The target is an ArsR family transcriptional regulator from Haloferax sulfurifontis. Its site centres on a loop, flanked by acidic helices and by strands that expose nonpolar side chains. The binder is an antibody Fv.

Target sequence: MAMDLEYDGGGSSENALEKLLTPVSKVSILRALLDARVPMNPTDICETAGLSKNAWYDNAEDLIDLGAVKKVGDAGNSPIYMANRENELVRALERVYDIAAARDRDDPADKAMLDVPDELLSDDG

Starting design: VH: QVQLQESGPGLVKPSETLSLTCTVSGYSISSGSIWGWIRQPPGKGLEWIGSIYSFGYADYNPSLKTRVTISVDTSKNQFSLKLSSVTAADTAVYYCARDGYRILKGSGRTLLELDIWGQGTMVTVSS VL: QSALTQPPSASGSPGQSVTISCTGTSSDFGRYNDVSWYQQHPGKAPKLMIYEVSKRPSGVPDRFSGSKSGNTASLTVSGLQAEDEADYYCSSTPKGPDLVFGGGTKLTVL

A model of the two together, with the target as the first chain:
């Protein structure tokens, strides 16, 4: 369901946290950039996040305007972005992701399901 | 074979700027990778100073960030270190190194490891 | 500052196995549980021996092995040889681009 940007009914504008985390594509983009720890172009971001190119373009301006994502250069003709770890909200979200990842690794059910040798999970191509 | 070689003055006066260059042969810096500087005071351990991507973005050790600049010159296949306002505590062997990072499928995480090192150059800070 | 703790020294006789530990907090290792190990002979540059906790670069003998359990990483050198006498450093990337080294362990072959 597409978000209607004309919404402003009775309430104030959405707060920075809500704008940062909605739609869920923004969460996926931020997680991808935080997990990679290196700058990425939009193609790599989308592939890592499991998103279409349109999802990046629909969401990138808000993430940049909020200071969560920053452009750090160009590799050839491609702009390169990373998570802005100088942003206190980004640092807090990174901590949330770290805690969630640690819980997933310690879940006995997930361990049983993911007991696959690393060489089978490291297919790069 | 990929080789890294540090060059620069071995003696620097206190309060001045330490300046080193790493020349890369057998691999083009513009092809990618991350390029790092590490130092080791005599008889002590390794300390990461900072690293730079081929497109010019650098990350620095927070303890040195206010005094350090790393730059890359892809046309000369070199990257450089400047460390300002040096004191005797900056006396060390300085190494350049290549970071052979890669992004792991499925997790998006980056593995950072220094797979190729220069031979090191001793820099002494003394009057 | 984050720091990884290694014993300052370790020793073994030729042919034996020696294990060097590298201990930190969860935040010292970060969520990826990555560890690398470097060997440094006197007067020489460090050499990467182990990456991704347990993997060996090409040219590193399989008598060098790595593991990690909880917040302790280990380098094991089996079949000790005189040439293994060196300093050994662990490292991690706990957050962002930061690269953190352990204090180093001097391995002596008796």
């Amino acid at each position: 369901m597409a978000m209607d940007l004309e919404y402003d009914g009775g309430g104030s504008s959405e707060n920075a946290l809500e704008k940062l985390l909605t739609p869920v594509s923004k969460v996926s983009i931020l997680r991808a950039l935080l997990d990679a720890r290196v700058p990425m172009n939009p193609t790599d971001i989308c592939e890592t996040a499991g998103l279409s190119k349109n999802a990046w373009y629909d969401n990138a301006e808000d993430l940049i305007d909020l200071g969560a994502v920053k452009k750090v250069g160009d590799a050839g003709n491609s702009p390169i972005y990373m998570a802005n770890r100088e942003n206190e909200l980004v640092r807090a979200l990174e901590r949330v992701y770290d805690i969630a990842a640690a819980r997933d690794r310690d879940d006995p059910a997930d361990k049983a399901m993911l007991d696959v040798p690393d060489e089978l999970l490291s297919d790069d191509g | 074979q990929v080789q890294l070689q540090e060059s620069g003055p071995g003696l620097v006066k206190p309060s001045e700027t330490l300046s080193l260059t790493c020349t890369v042969s057998g691999y083009s810096i513009s092809s990618g990778s991350i390029w790092g500087w590490i130092r080791q005071p005599p008889g002590k351990g390794l300390e990461w100073i900072g690293s730079i991507y081929s497109f010019g973005y650098a990350d620095y050790n927070p303890s040195l960030k206010t005094r350090v600049t790393i730059s890359v010159d892809t046309s000369k296949n070199q990257f450089s270190l400047k460390l300002s306002s040096v004191t005797a505590a900056d006396t060390a062997v300085y190494y350049c190194a290549r970071d052979g990072y890669r992004i792991l499928k499925g997790s998006g995480r980056t593995l950072l490891e220094l797979d190729i090192w220069g031979q090191g150059t001793m820099v002494t800070v003394s009057s | 500052q984050s720091a990884l703790t290694q014993p300052p020294s370790a020793s073994g006789s030729p042919g034996q196995s020696v294990t060097i530990s590298c201990t930190g907090t969860s935040s010292d290792f970060g969520r990826y549980n990555d560890v690398s190990w470097y060997q440094q002979h006197p007067g020489k540059a460090p050499k990467l021996m182990i990456y991704e906790v347990s993997k060996r670069p090409s040219g590193v003998p399989d008598r060098f092995s790595g593991s990690k359990s909880g917040n302790t990483a280990s380098l094991t050198v089996s079949g000790l040889q005189a040439e293994d006498e060196a300093d050994y450093y662990c490292s991690s990337t706990p957050k962002g681009p930061d690269l953190v080294f352990g204090g180093g362990t001097k391995l002596t072959v008796l």

The prefixes H: and L: mark heavy and light chain residues, and target residues have no prefix. Numbering is sequential along each chain. All structures and effects on binding are computed from modelled interfaces rather than measured.

At the start, H:Tyr53, H:Phe55 and H:Tyr57 of CDR-H2 cover Val38 and Pro39 in the loop and Val72, Ile80 and Met82 on the strands. CDR-H3 meets Ala36 and Val38, while the light chain reaches Asp35, Arg37 and Asp98. Each trial is compared with the parent sequence, the best design so far.

## Trial 1

For the H:Ile103Arg/L:Thr93His variant, the predicted strength of binding persists. H:Arg103 trades nonpolar contact with Val38 for a hydrogen bond to Thr48, and L:His93 keeps the backbone hydrogen bond to Arg37. As the pose shifts, L:Lys95 gains a bond to Arg85 and H:Gly108 loses one to Ala36, so the changes may cancel. The parent sequence stays.

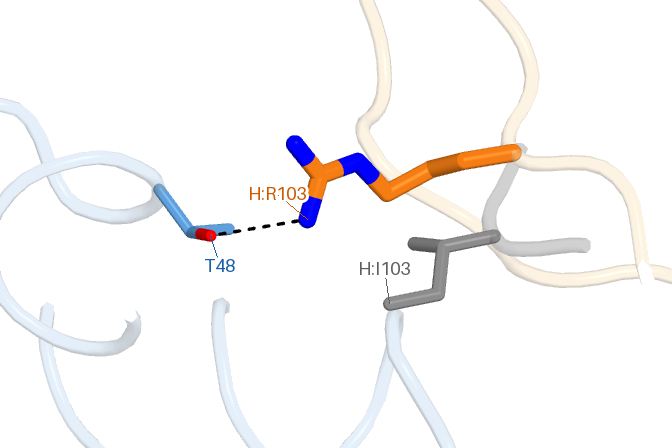
H:Ile103Arg near Thr48, with the old binder laid onto the new pose, the old side chain gray, the new one orange and the target blue. In every panel, a dashed line is a polar contact in that particular model; the text counts only contacts that most of the models share.

## Trial 2

H:Tyr57Val/L:Tyr32Lys is predicted to destabilize the complex greatly. In the parent sequence, H:Tyr57 rests on Val72 and Met82, and L:Tyr32 lies against Asp35 and Arg37. The variant cannot be placed reliably, so its contacts are unknown. Losing either ring, or bringing lysine near the positive Arg37, could be responsible. Both replacements are dropped.

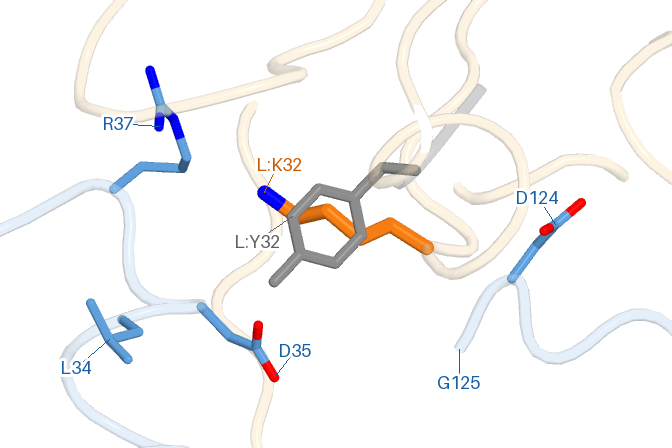
L:Tyr32Lys with Leu34, Asp35 and Arg37.

## Trial 3

The H:Asp59Glu/L:Tyr32Phe variant looks, in the model, like a better binder than the parent sequence. H:Glu59 just reaches Met82, where aspartate had no lasting contact. L:Phe32 gives up the hydrogen bond to the Asp35 backbone but still lies against Asp35 and Arg37. In the shifted pose, its neighbour L:Arg31 bonds to the Leu34 backbone and meets Tyr97 and Ala101, which may explain the gain. Both replacements are carried forward.

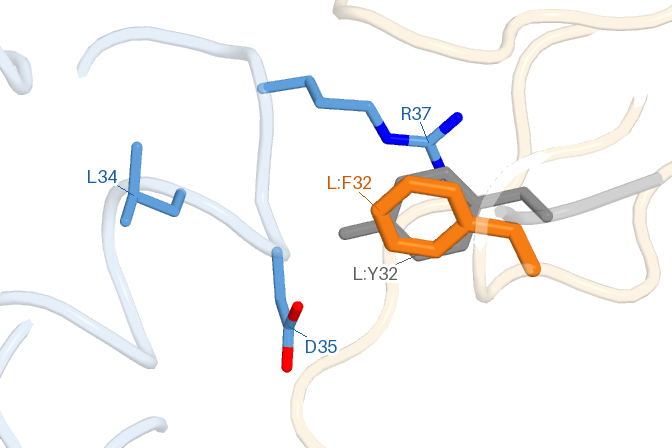
L:Tyr32Phe with Leu34, Asp35 and Arg37.

## Trial 4

Variant H:Thr110Ser/L:Phe32Tyr gives a loss of predicted affinity. In CDR-H3, H:Ser110 touches Arg37 and Val38 but lacks the threonine's hydrogen bonds to Ala36 and Arg37. The restored tyrosine bonds to the Leu34 backbone, and L:Arg31 leaves Ala101. Threonine's methyl group may help orient CDR-H3, although the two effects cannot be separated. Neither replacement is kept.

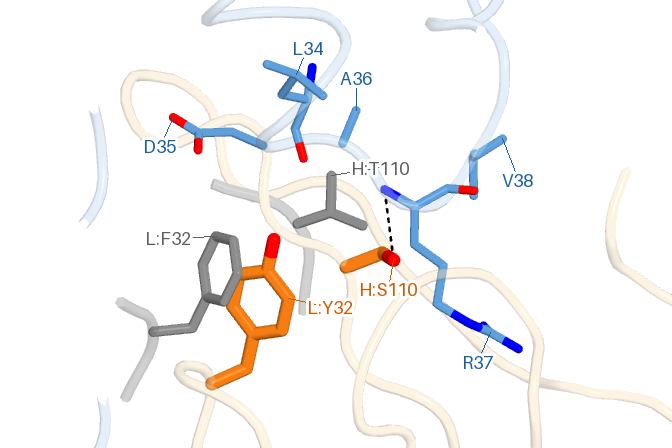
H:Thr110Ser/L:Phe32Tyr with the target segment from Leu34 to Val38.

## Trial 5

When L:Gly30Pro/L:Asn33Lys is introduced, the modelled complex is weaker. Both CDR-L1 positions lose Arg105, which the glycine backbone bonded to and the asparagine grazed. H:Thr110 also loses its bonds to Ala36 and Arg37. A stiffer backbone or the added positive charge may displace the antibody. The parent sequence stays.

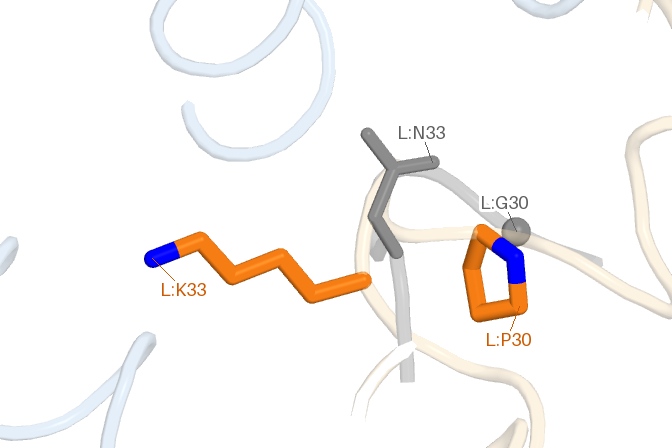
L:Gly30Pro/L:Asn33Lys, with the old binder laid onto the new pose and no target residue close enough to draw.

## Trial 6

For the H:Ile103Arg/L:Lys95Arg/L:Leu99Ala variant, the predicted strength of binding grows. H:Ile103, by now against Met40, gives way to an arginine that forms a salt bridge with Asp44. L:Arg95 turns the lysine's glancing contacts into a salt bridge with Glu94 and a backbone hydrogen bond to Arg85. Neither L:Leu99 nor L:Ala99 engages the target. The arginines suit the acidic helices, but this trial cannot apportion credit. All three replacements are carried forward.

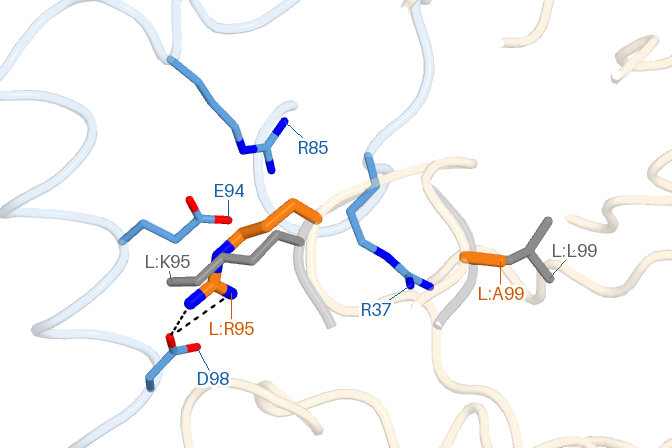
L:Lys95Arg/L:Leu99Ala with Arg37, Arg85, Glu94 and Asp98.

## Trial 7

H:Tyr57Phe leaves the predicted stability of the complex about unchanged. Although the pose shifts, phenylalanine covers Val72 and Met82 as tyrosine does, suggesting that the ring does the work and the hydroxyl adds little. The parent sequence keeps tyrosine.

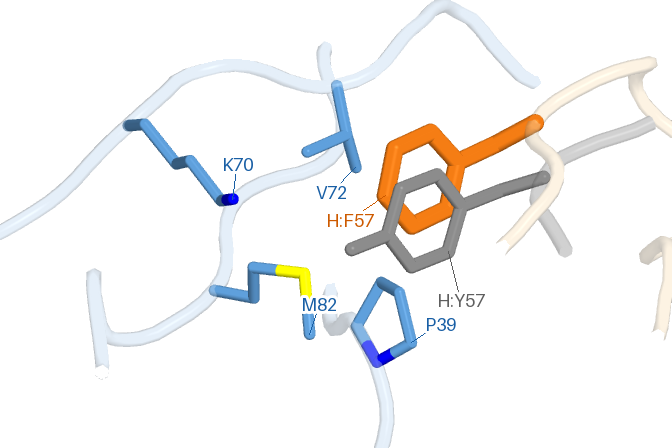
H:Tyr57Phe with Pro39, Lys70, Val72 and Met82.

## Trial 8

The H:Phe55Leu/L:Thr93Ser variant is expected to be a worse binder than the parent sequence. H:Phe55 fits against Pro39, Val72, Gly73 and Ile80, whereas leucine only skims Asp74, Ala75 and Ile80. L:Ser93 loses the threonine's hydrogen bonds to Arg37, and H:Thr110 loses its bonds to the target loop. Either smaller side chain may let the pose slip. Both are dropped.

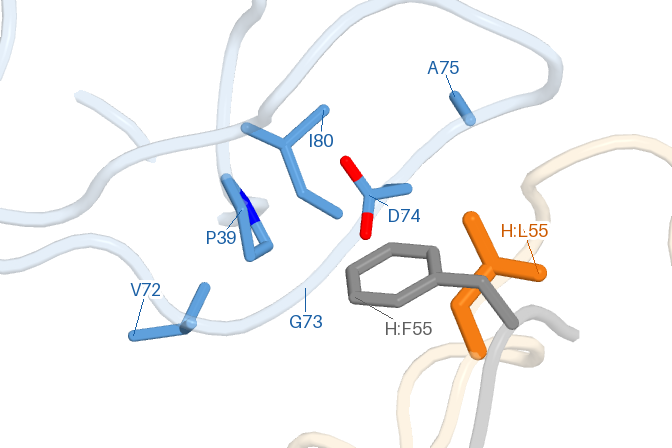
H:Phe55Leu with Pro39, Val72, Gly73, Asp74, Ala75 and Ile80.

## Trial 9

Variant H:Tyr53Arg gives a large loss of predicted affinity. The tyrosine lies on Val38 and Pro39, and with arginine no dependable binding arrangement emerges. A flexible, charged side chain is probably a poor substitute for a ring on this nonpolar patch. Tyrosine stays.

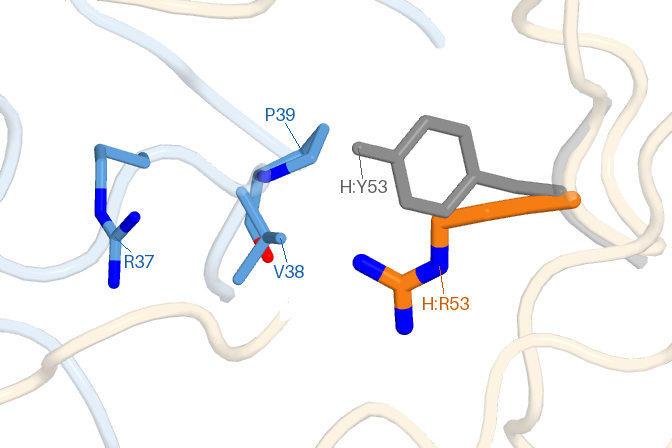
H:Tyr53Arg laid onto the earlier design's pose, with Arg37, Val38 and Pro39.

## Trial 10

When L:Arg95Lys is introduced, the modelled complex is about as tight as before. Lysine only brushes Arg37, Arg85 and Glu94, giving up the salt bridge and the backbone hydrogen bond. This reversal suggests that the gain in trial 6 owes more to the other replacements made there. The parent sequence keeps arginine.

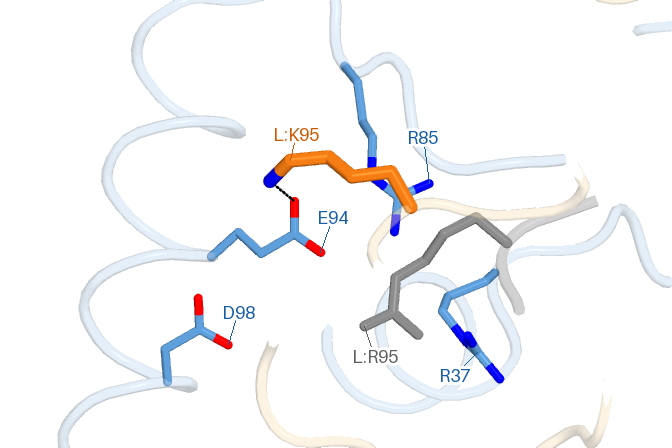
L:Arg95Lys with Arg37, Arg85, Glu94 and Asp98.

## Trial 11

For the L:Gly96Asn variant, the predicted strength of binding shrinks sharply. Where this CDR-L3 glycine grazes Arg37, asparagine presses against it and bonds to the backbone of Asp35 and Ala36. The pose shifts, and Arg37 gains H:Tyr53 and H:Asp99 as partners, but H:Thr110 loses its bonds to Ala36 and Arg37. The new side chain seems to disrupt more than it adds, and glycine stays.

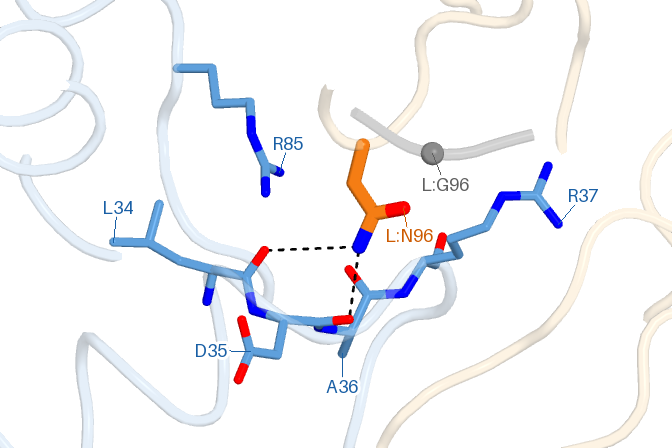
L:Gly96Asn with Leu34, Asp35, Ala36, Arg37 and Arg85.

## Trial 12

H:Leu112Tyr is computed to destabilize the complex severely. Leucine touches Arg37 and Val38 lightly, while tyrosine lies against both and bonds to the Arg37 backbone. Meanwhile H:Phe55 leaves Gly73 and L:Thr93 loses its side-chain bond to Arg37. The larger ring may crowd the loop, though the contacts alone do not explain so large a loss. Leucine stays.

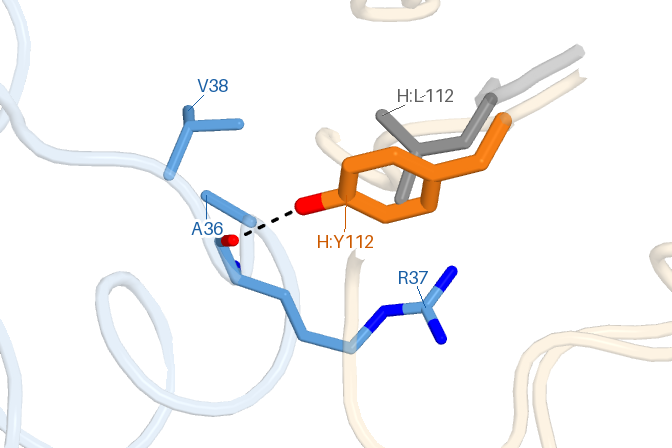
H:Leu112Tyr with Ala36, Arg37 and Val38.

## Trial 13

The H:Leu111Lys/L:Asp34Val variant looks, by prediction, like neither a better nor a worse binder than the parent sequence. H:Lys111 forms a salt bridge with Asp118 from a previously unengaged position, while L:Val34 gives up the aspartate's salt bridge with Arg37. One charge pair may compensate for the other. Neither replacement is kept.

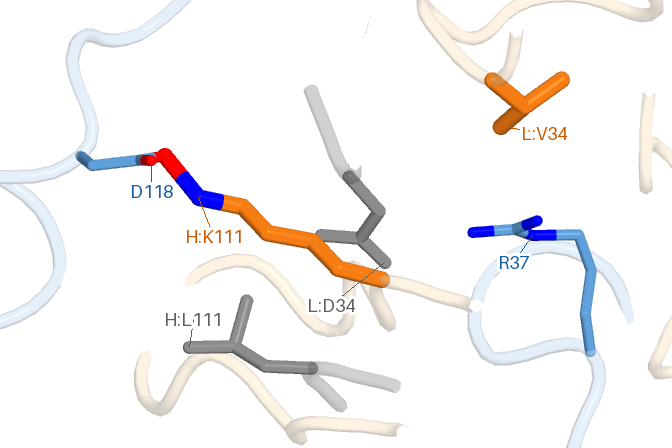
H:Leu111Lys/L:Asp34Val with Arg37 and Asp118.

## Trial 14

Variant L:Thr93His/L:Asp98Leu gives a gain in predicted affinity. L:His93 retains only the backbone bond to Arg37, and neither L:Asp98 nor L:Leu98 holds the target. In the shifted pose, H:Tyr53 gains the Arg37 backbone and Met82, and H:Arg109 meets Asp35, while contacts with Gly73, Val38 and Arg85 are lost. The benefit appears indirect, perhaps from reshaping CDR-L3 or removing negative charge. Both replacements are carried forward.

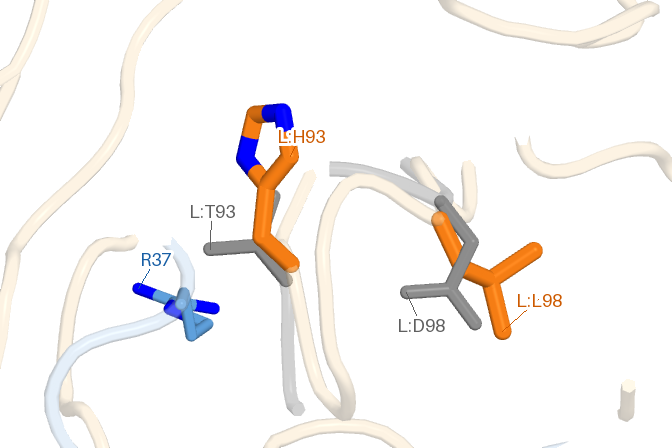
L:Thr93His/L:Asp98Leu with Arg37, the old binder laid onto the new pose.

## Trial 15

When H:Glu113Arg is introduced, the complex is predicted to be tighter. Neither side chain makes lasting contact with the target, but H:Arg102 and L:Lys55 now form salt bridges with Asp118, and H:Thr110 adds a hydrogen bond to Arg37. The charge reversal plausibly makes the antibody more receptive to the target's acidic C-terminal region. The replacement is carried forward.

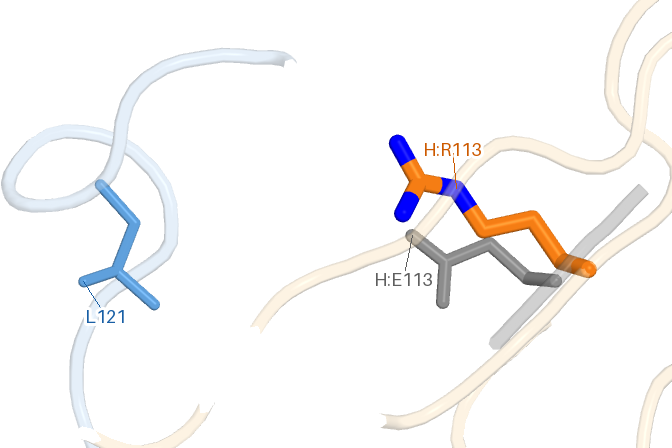
H:Glu113Arg with Leu121.

## Trial 16

For the L:Phe32Val/L:Glu52Asp variant, the computed strength of binding shrinks. Valine still touches Asp35 and Arg37, and the shorter L:Asp52 avoids the glutamate's approach to the like charge of Asp118. Despite some new contacts elsewhere, H:Tyr53 loses Arg37 and Met82. The L:Phe32 ring may help position Arg37 for the heavy chain, but its role is not isolated. Both replacements are dropped.

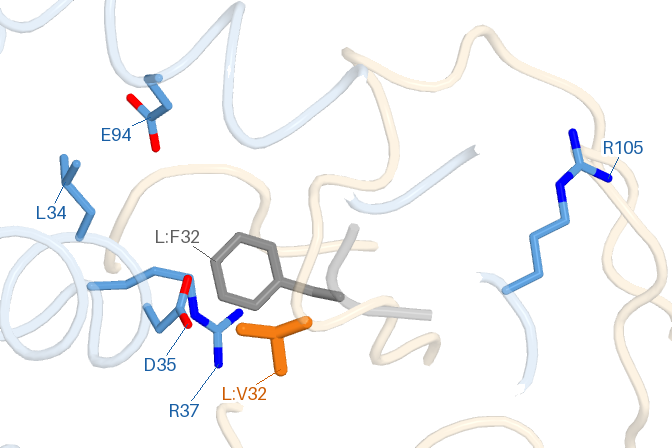
L:Phe32Val with Leu34, Asp35, Arg37, Glu94 and Arg105.

## Trial 17

H:Ser33Leu/H:Gly108Leu is predicted to destabilize the complex. Both original residues touch the target only lightly. H:Leu33 now lies on Val38 and Pro39, and H:Leu108 on Arg31, Asp35 and Thr48. However, H:Tyr53 loses its packing against Arg37 and Val38, and H:Thr110 loses a bond to Arg37, so the added bulk may compete with established contacts. Neither replacement is kept.

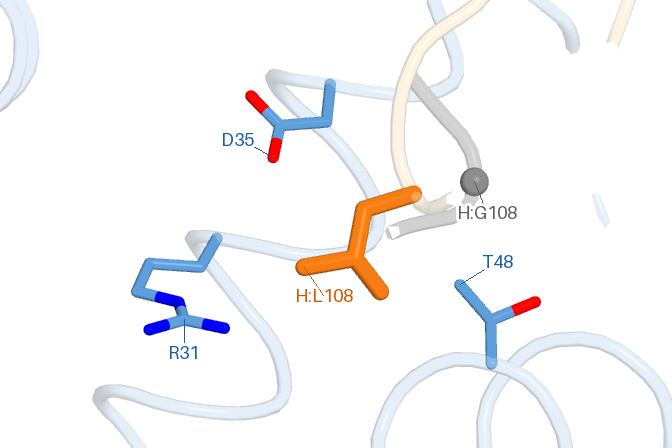
H:Gly108Leu with Arg31, Asp35 and Thr48.

## The resulting design

The best design is that of trial 15, predicted to bind far better than the start, with a confidently modelled interface. It carries H:Asp59Glu/H:Ile103Arg/H:Glu113Arg and L:Tyr32Phe/L:Thr93His/L:Lys95Arg/L:Asp98Leu/L:Leu99Ala.

Final design: VH: QVQLQESGPGLVKPSETLSLTCTVSGYSISSGSIWGWIRQPPGKGLEWIGSIYSFGYAEYNPSLKTRVTISVDTSKNQFSLKLSSVTAADTAVYYCARDGYRRLKGSGRTLLRLDIWGQGTMVTVSS VL: QSALTQPPSASGSPGQSVTISCTGTSSDFGRFNDVSWYQQHPGKAPKLMIYEVSKRPSGVPDRFSGSKSGNTASLTVSGLQAEDEADYYCSSHPRGPLAVFGGGTKLTVL

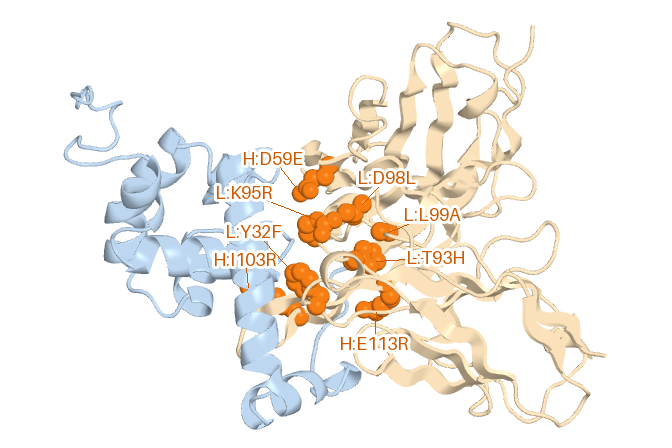
The whole final complex, with the target pale blue, the binder pale orange and the side chains that differ from the start as orange spheres.

The predictions favor a binder that surrounds the segment from Asp35 to Pro39 and covers the adjoining strands with aromatic rings. The evidence is clearest for H:Tyr53. Tyrosine and phenylalanine serve about equally at H:57, while support for H:Phe55 and L:Phe32 comes from combined replacements. Arg37 is held by H:Thr110, L:Asp34 and the CDR-L3 backbone, and loss of the H:Thr110 hydrogen bonds repeatedly accompanies weaker predicted binding.

Around this core, the predictions favor positive charge facing the acidic helices: L:Arg31 toward Asp35, Glu94 and Asp98, H:Arg109 toward Asp35, H:Arg103 toward Asp44, and H:Arg102 and L:Lys55 toward Asp118. Arginine is preferred to glutamate at H:113 even without direct contact, and either lysine or arginine suits L:95. The changes to avoid are arginine in place of the H:53 ring and larger side chains at L:Gly96 or H:Leu112, where extra contacts with the target loop come with much weaker predicted binding.